# Mutations of a minibinder against a bacterial PBP domain-containing protein

A phenylalanine near the end of a helix marks the binding site on the target, a bacterial PBP domain-containing protein. Beyond it runs a loop rich in glycine and proline, and several arginines flank the site. All structures and binding effects described here are predicted by a model, not observed in experiments.

Target sequence: MTRLRIGAFILVSAAAVAQAASADAWVVIVHPKSTFSHLERKFVADVFFRRTTQWPDDTPIRPVDASPDSAVRARFSQDILARSVASMRSYWQQRIFSGQGVPPPELRDDVAVVDYVVSHPGAIGYVSRATSLNGAKAVDVD

Starting minibinder, 89 residues: SSKEKMLEIMKKIAKMPEESIKELIKNGGNGDLSDEDVEVLVTFFGFVLSMREYDVDNIVLAIIETYNEIKKAAEEGKLEELLEKLLKQ

Predicted structure:
Amino acid sequence: MTRLRIGAFILVSAAAVAQAASADAWVVIVHPKSTFSHLERKFVADVFFRRTTQWPDDTPIRPVDASPDSAVRARFSQDILARSVASMRSYWQQRIFSGQGVPPPELRDDVAVVDYVVSHPGAIGYVSRATSLNGAKAVDVD
Amino acid sequence: SSKEKMLEIMKKIAKMPEESIKELIKNGGNGDLSDEDVEVLVTFFGFVLSMREYDVDNIVLAIIETYNEIKKAAEEGKLEELLEKLLKQ
């Protein structure tokens, strides 16, 4: 019941999300059957830090990262996580060996990310803006 | 290939002292491990554990158990068999 408030909040920021999306080199994608069309940047960041592991409807989130040497990975990490890829490696070293969490799987390329997201309910990933989505659902991120 | 690279990493992990792994877990520091050794560990355990989407309630135990399996498999010449088992999880 508490998850219905996201829709109203997203509508208020729709213009800002559209403007930010036109400037970004990446597109956040989710499973085709997802009901989530708009996400806050903080929520997306928390997902990829694995601070948040459930969607607002209490279903599991299945995040996937782009390859660590890819341009889209570097841009997403800078834009959303406010961290370099190298800094994120240090973040994951600490969390893995303190038993606090595991990183999202790193996939080889944008095609692999799209394929994973289409195949797994609850999945979220990001790809280069030019990438064919093959049915994956693009999400506006504000 | 990614498989061959993972097997080389597993061979390196098998040579690391158990006490060094436990110290990394306990203190969060490298201890006697070089920065390169820690990067090897992060690469391997980050990859293997991320393939287990759920039921990783005890990450530290999973690390220790997997490390012990790697040491045993290296002694028995069965690292490729172990890697295949880990990837099917």
């Amino acid at each position: 019941m508490t998850r219905l408030r996201i829709g109203a909040f997203i509508l208020v920021s729709a213009a800002a999300v559209a403007q930010a999306a036109s400037a970004d080199a990446w597109v956040v994608i989710v499973h085709p059957k997802s009901t989530f069309s708009h996400l806050e940047r903080k929520f997306v960041a928390d997902v990829f830090f694995r601070r948040t592991t459930q969607w607002p409807d209490d279903t599991p989130i299945r995040p996937v990262d782009a390859s660590p040497d890819s341009a889209v990975r570097a841009r997403f990490s800078q834009d959303i996580l406010a961290r370099s890829v190298a800094s994120m490696r240090s973040y994951w070293q600490q969390r893995i060996f303190s038993g606090q969490g595991v990183p999202p799987p790193e996939l080889r390329d944008d095609v692999a990310v799209v394929d994973y997201v289409v195949s797994h309910p609850g999945a979220i990933g990001y790809v280069s803006r030019a990438t064919s989505l093959n049915g994956a659902k693009a999400v506006d991120v504000d | 290939s990614s498989k061959e690279k993972m097997l080389e990493i597993m061979k390196k992990i098998a040579k690391m002292p158990e006490e060094s792994i436990k110290e990394l877990i306990k203190n969060g520091g490298n201890g006697d491990l070089s920065d390169e050794d820690v990067e090897v560990l992060v690469t391997f355990f980050g990859f293997v554990l991320s393939m287990r989407e759920y039921d990783v309630d005890n990450i530290v135990l999973a690390i220790i158990e997997t490390y012990n399996e790697i040491k045993k498999a290296a002694e028995e010449g069965k690292l490729e068999e172990l890697l295949e088992k880990l990837l099917k999880q």

At the start, binder residues L24, L41, F45 and I63 gather around that phenylalanine, target F97. The binder's third helix also meets target Q93, V102 and P105, while its fourth lies against the glycine-rich stretch. Each mutant is compared with the baseline, the best design up to that point. All mutations are in the binder.

## I63W

I63W is far less likely to bind, by the model. In helix 4, binder I63 rests against target I96 and F97, whereas the tryptophan mutant cannot be placed reliably on the target. The indole is probably too bulky for this space, despite being hydrophobic.

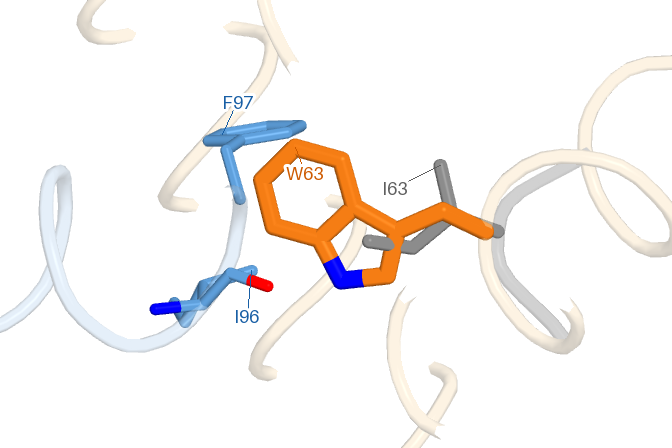
I63W overlaid on the baseline pose beside target I96 and F97, with the old side chain gray, the new one orange and target residues blue. Here and below, any dashes link polar atoms that lie close in one sampled model; the text goes by what most predictions agree on, which may be fewer bonds.

## E53L/D57N

E53L/D57N brings a large predicted loss. Binder loop residue E53 forms a salt bridge with target R62, while nearby D57 has no lasting target contact. The mutant's binding mode is uncertain. Leucine cannot pair with arginine's charge, a plausible cause, but the two mutations are not tested separately.

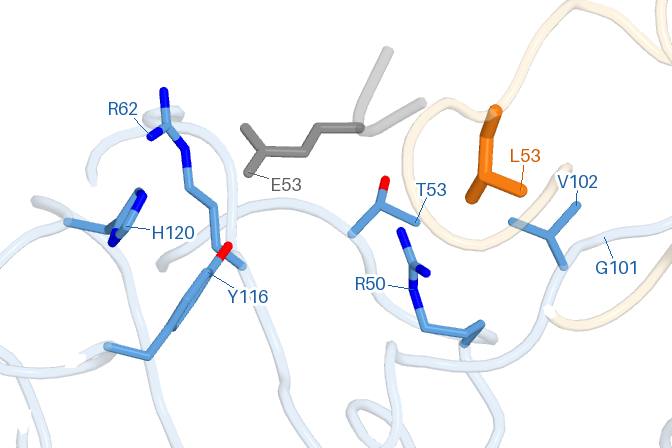
E53L overlaid on the baseline pose, with target residues including R50, R62 and V102.

## G46V

The calculation strongly disfavors G46V. Binder G46, in helix 3, only grazes target I96 and P103, and with valine no dependable complex emerges. Glycine may let the helix approach closely where a branched side chain would obstruct it.

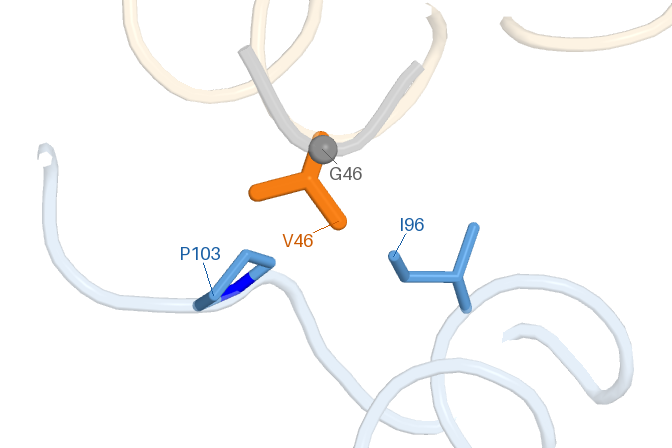
G46V superimposed on the baseline pose near target I96 and P103.

## N30E/I59R

Predicted binding is much weaker for N30E/I59R. Binder loop residue N30 lightly touches target Q93, and I59 in helix 4 lies against target G99, G101 and V102. The model cannot position the mutant with confidence. Burying a charge against this loop could be costly, although N30E may also contribute.

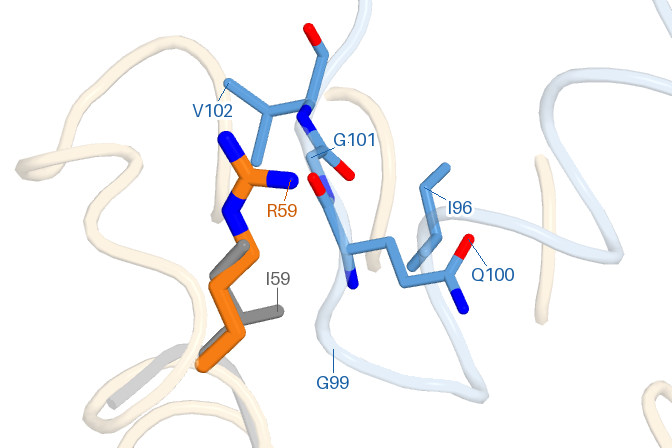
I59R overlaid on the baseline pose beside target I96 and G99 through V102.

## S50A

S50A gives a large predicted loss. Binder S50, in helix 3, sits against target P105, and the alanine mutant has no well-defined placement. Only a hydroxyl is removed, and the contact alone does not explain so large an effect.

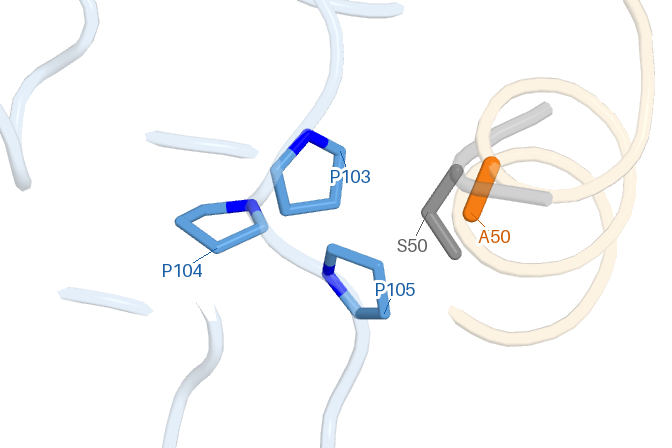
S50A superimposed on the baseline pose beside target P103, P104 and P105.

## E39N

E39N is more likely to bind, by the model. In binder helix 3, E39 scarcely meets target R89, whereas N39 packs against it, and binder V42 now reaches R89 too. The shorter, neutral amide seems to fit beside this arginine better than the acid, despite the acid's complementary charge. E39N enters the baseline.

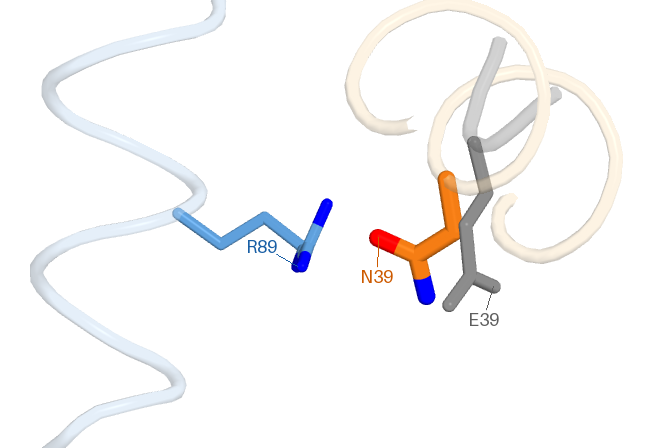
E39N beside target R89.

## I63R

I63R is strongly disfavored by the calculation. The mutant replaces the isoleucine lying against target I96 and F97 and yields no reliable complex. Since tryptophan also fares badly, binder position 63 appears to need a side chain that is compact as well as nonpolar.

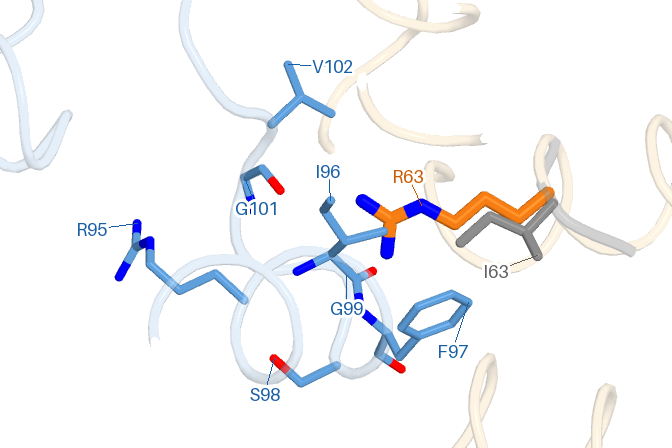
I63R overlaid on the baseline pose, with target residues including I96, F97 and S98.

## L24H/T43E

With L24H/T43E, predicted binding is far weaker. Binder L24, in helix 2, contacts target F97, and T43, in helix 3, hydrogen-bonds to target R89. The mutant's contacts cannot be assigned confidently. Either a polar ring beside F97 or loss of the threonine's hydrogen bond could be responsible, as could both.

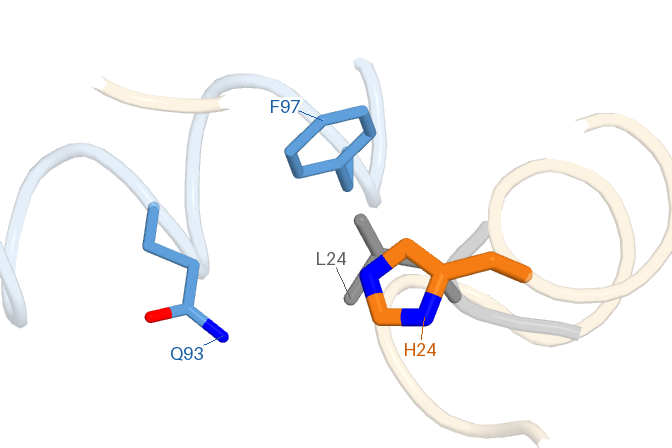
L24H near target Q93 and F97.

## S50A, repeated

On the baseline carrying E39N, S50A again produces a large predicted loss. The serine's contact with target P105 gives way to an uncertain binding mode, so E39N does not make the binder tolerant of alanine here.

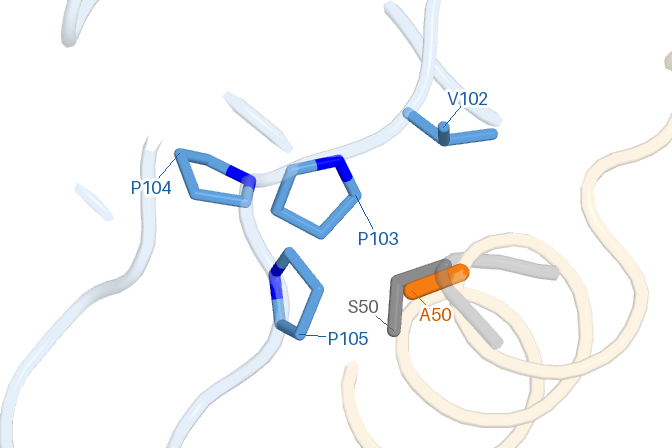
S50A overlaid on the baseline pose along target V102 through P105.

## L24K

By the model, L24K is much less likely to bind. The binder leucine packs against target F97, while the lysine mutant finds no convincing placement. This single mutation suggests that position 24 needs a nonpolar partner for the ring, which is also consistent with L24H/T43E.

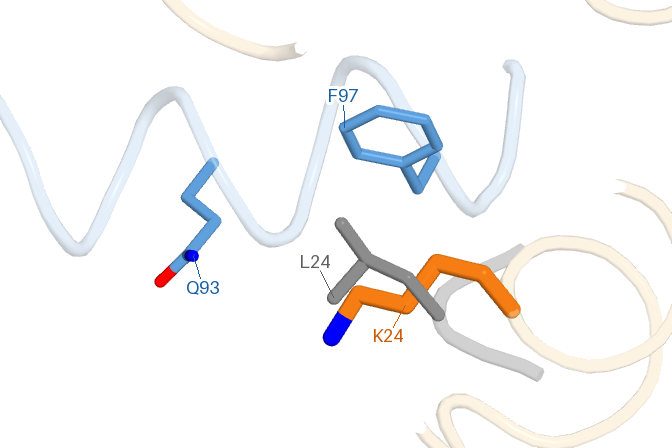
L24K near target Q93 and F97.

## I59L

I59L causes a large predicted loss. Binder I59 fits against target G99, G101 and V102, and the complex becomes uncertain with leucine. The two side chains share size and hydrophobic character but branch at different carbons, so this loop probably selects for shape. That reading also fits the arginine in N30E/I59R.

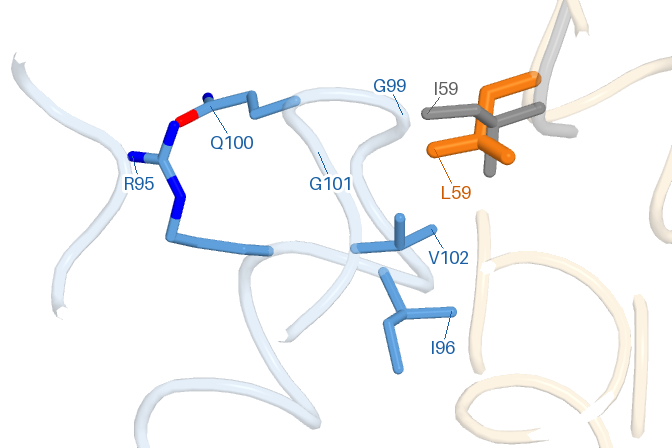
I59L with target residues including I96, G99, G101 and V102.

## S50I

The calculation heavily disfavors S50I. With isoleucine replacing the serine next to target P105, the binder has no trustworthy bound position. Both a smaller and a larger nonpolar residue fare poorly, suggesting that serine's polarity matters, perhaps together with its size.

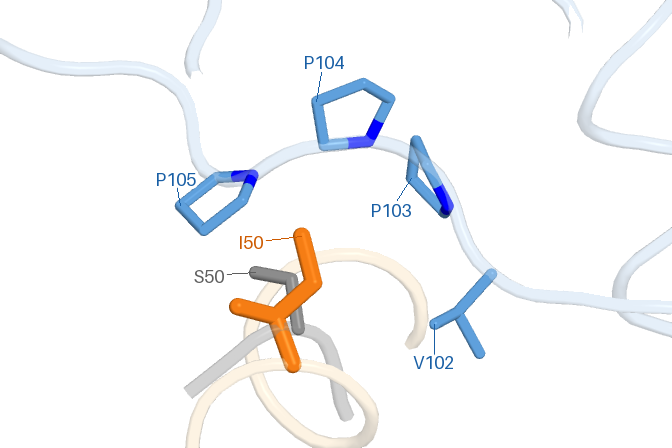
S50I superimposed on the baseline pose along target V102 through P105.

## V60K

V60K gives a predicted gain. In binder helix 4, V60 only skims target F97, S98 and G99, whereas K60 settles against S98 and G99. Lysine's longer chain may reach the end of the target helix while leaving its charge in solvent. Elsewhere, binder N30 loses a hydrogen bond to target Q93, and binder F45 ceases to pack against F97, so the contacts only partly explain the gain. V60K joins E39N in the baseline.

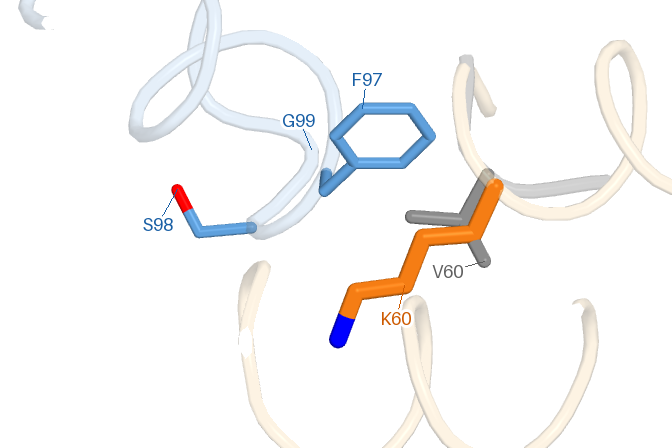
V60K beside target F97, S98 and G99.

## V56M

Predicted binding is weaker with V56M. Neither valine nor methionine at this binder loop position keeps a consistent contact with the target, leaving the loss unexplained. The baseline retains valine.

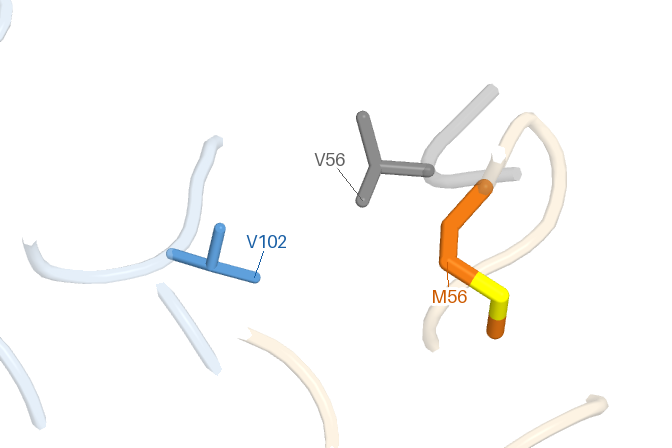
V56M with target V102.

## V38I/V42F

V38I/V42F is strongly favored by the calculation. Both positions lie in binder helix 3. I38 keeps the contact that valine makes with target Q93. V42 touches target R89 and Q93, and F42 extends that reach to W92, I96 and F97. Target I96 also changes partners, gaining binder L49 and I59 while losing I63.

The phenyl ring plausibly fills space along the target helix, whose aromatic and aliphatic side chains suit a broad nonpolar partner. Neither mutation is tested alone, however, so the gain belongs to the pair, and both are carried forward.

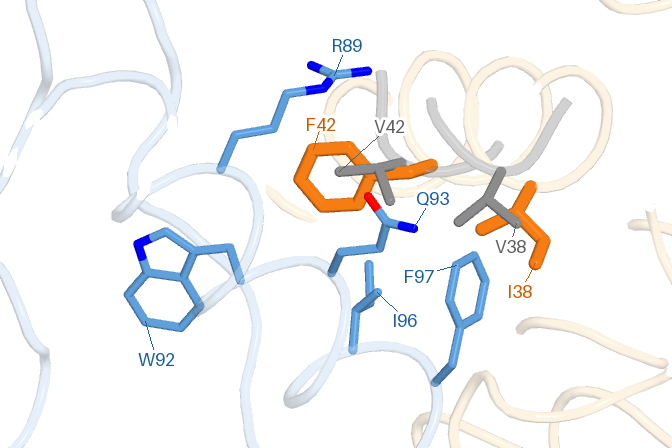
V38I/V42F beside target R89, W92, Q93, I96 and F97.

## S50A, revisited

Added to the updated baseline, S50A makes predicted binding much weaker. Binder S50 now contacts both target P103 and P105, while A50 keeps only P105. The hydroxyl may help the residue fit along the proline stretch, although no hydrogen bond to the target is identified. Serine stays.

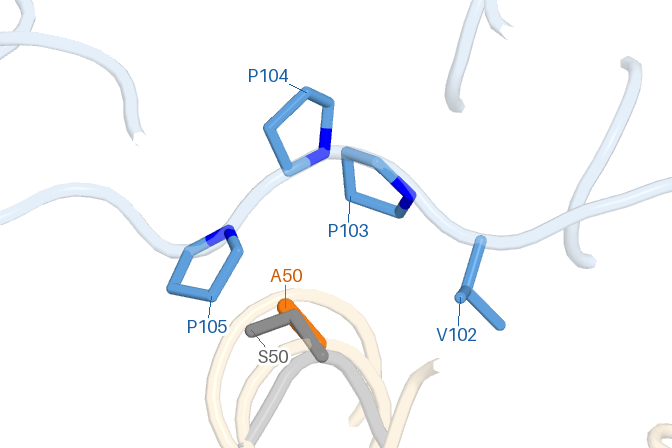
S50A beside target V102, P103, P104 and P105.

## The resulting design

The best design in the series is V38I/E39N/V42F/V60K. By the model, it is far more likely to bind than the starting design, and its interface is predicted with confidence.

Final sequence: SSKEKMLEIMKKIAKMPEESIKELIKNGGNGDLSDEDINVLFTFFGFVLSMREYDVDNIKLAIIETYNEIKKAAEEGKLEELLEKLLKQ

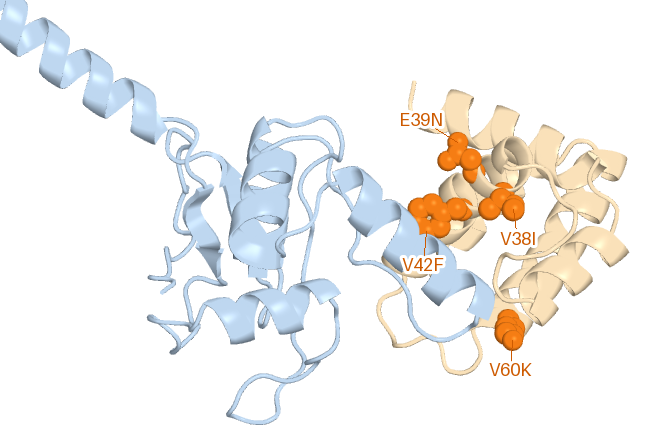
The whole final complex, with the target pale blue, the binder pale orange and the side chains changed by V38I/E39N/V42F/V60K as orange spheres.

## What the target asks of a binder

The predictions favor closely fitted nonpolar side chains around target F97, supplied by binder L24, L41, F42 and I63. The aromatic ring at binder position 42 spans the target helix from R89 to F97, accompanied by I38 against Q93. At target R89, the favored design uses neutral polar partners, with binder N39 and T43 both forming hydrogen bonds.

Along the target loop, the model prefers isoleucine at binder position 59, against G99, G101 and V102, with binder L49 also covering I96 and V102. It favors a long lysine at position 60 beside target S98 and G99, and a small, polar serine at position 50 beside P103 and P105.

The calculations argue against bulky or charged residues at binder position 63, lysine at 24, valine in place of G46, nonpolar replacements for S50 and methionine at 56. Keeping E53 is prudent, although the evidence comes from a double mutant. Even conservative exchanges call for caution along the target loop, where I59L and S50A each carry a large predicted loss.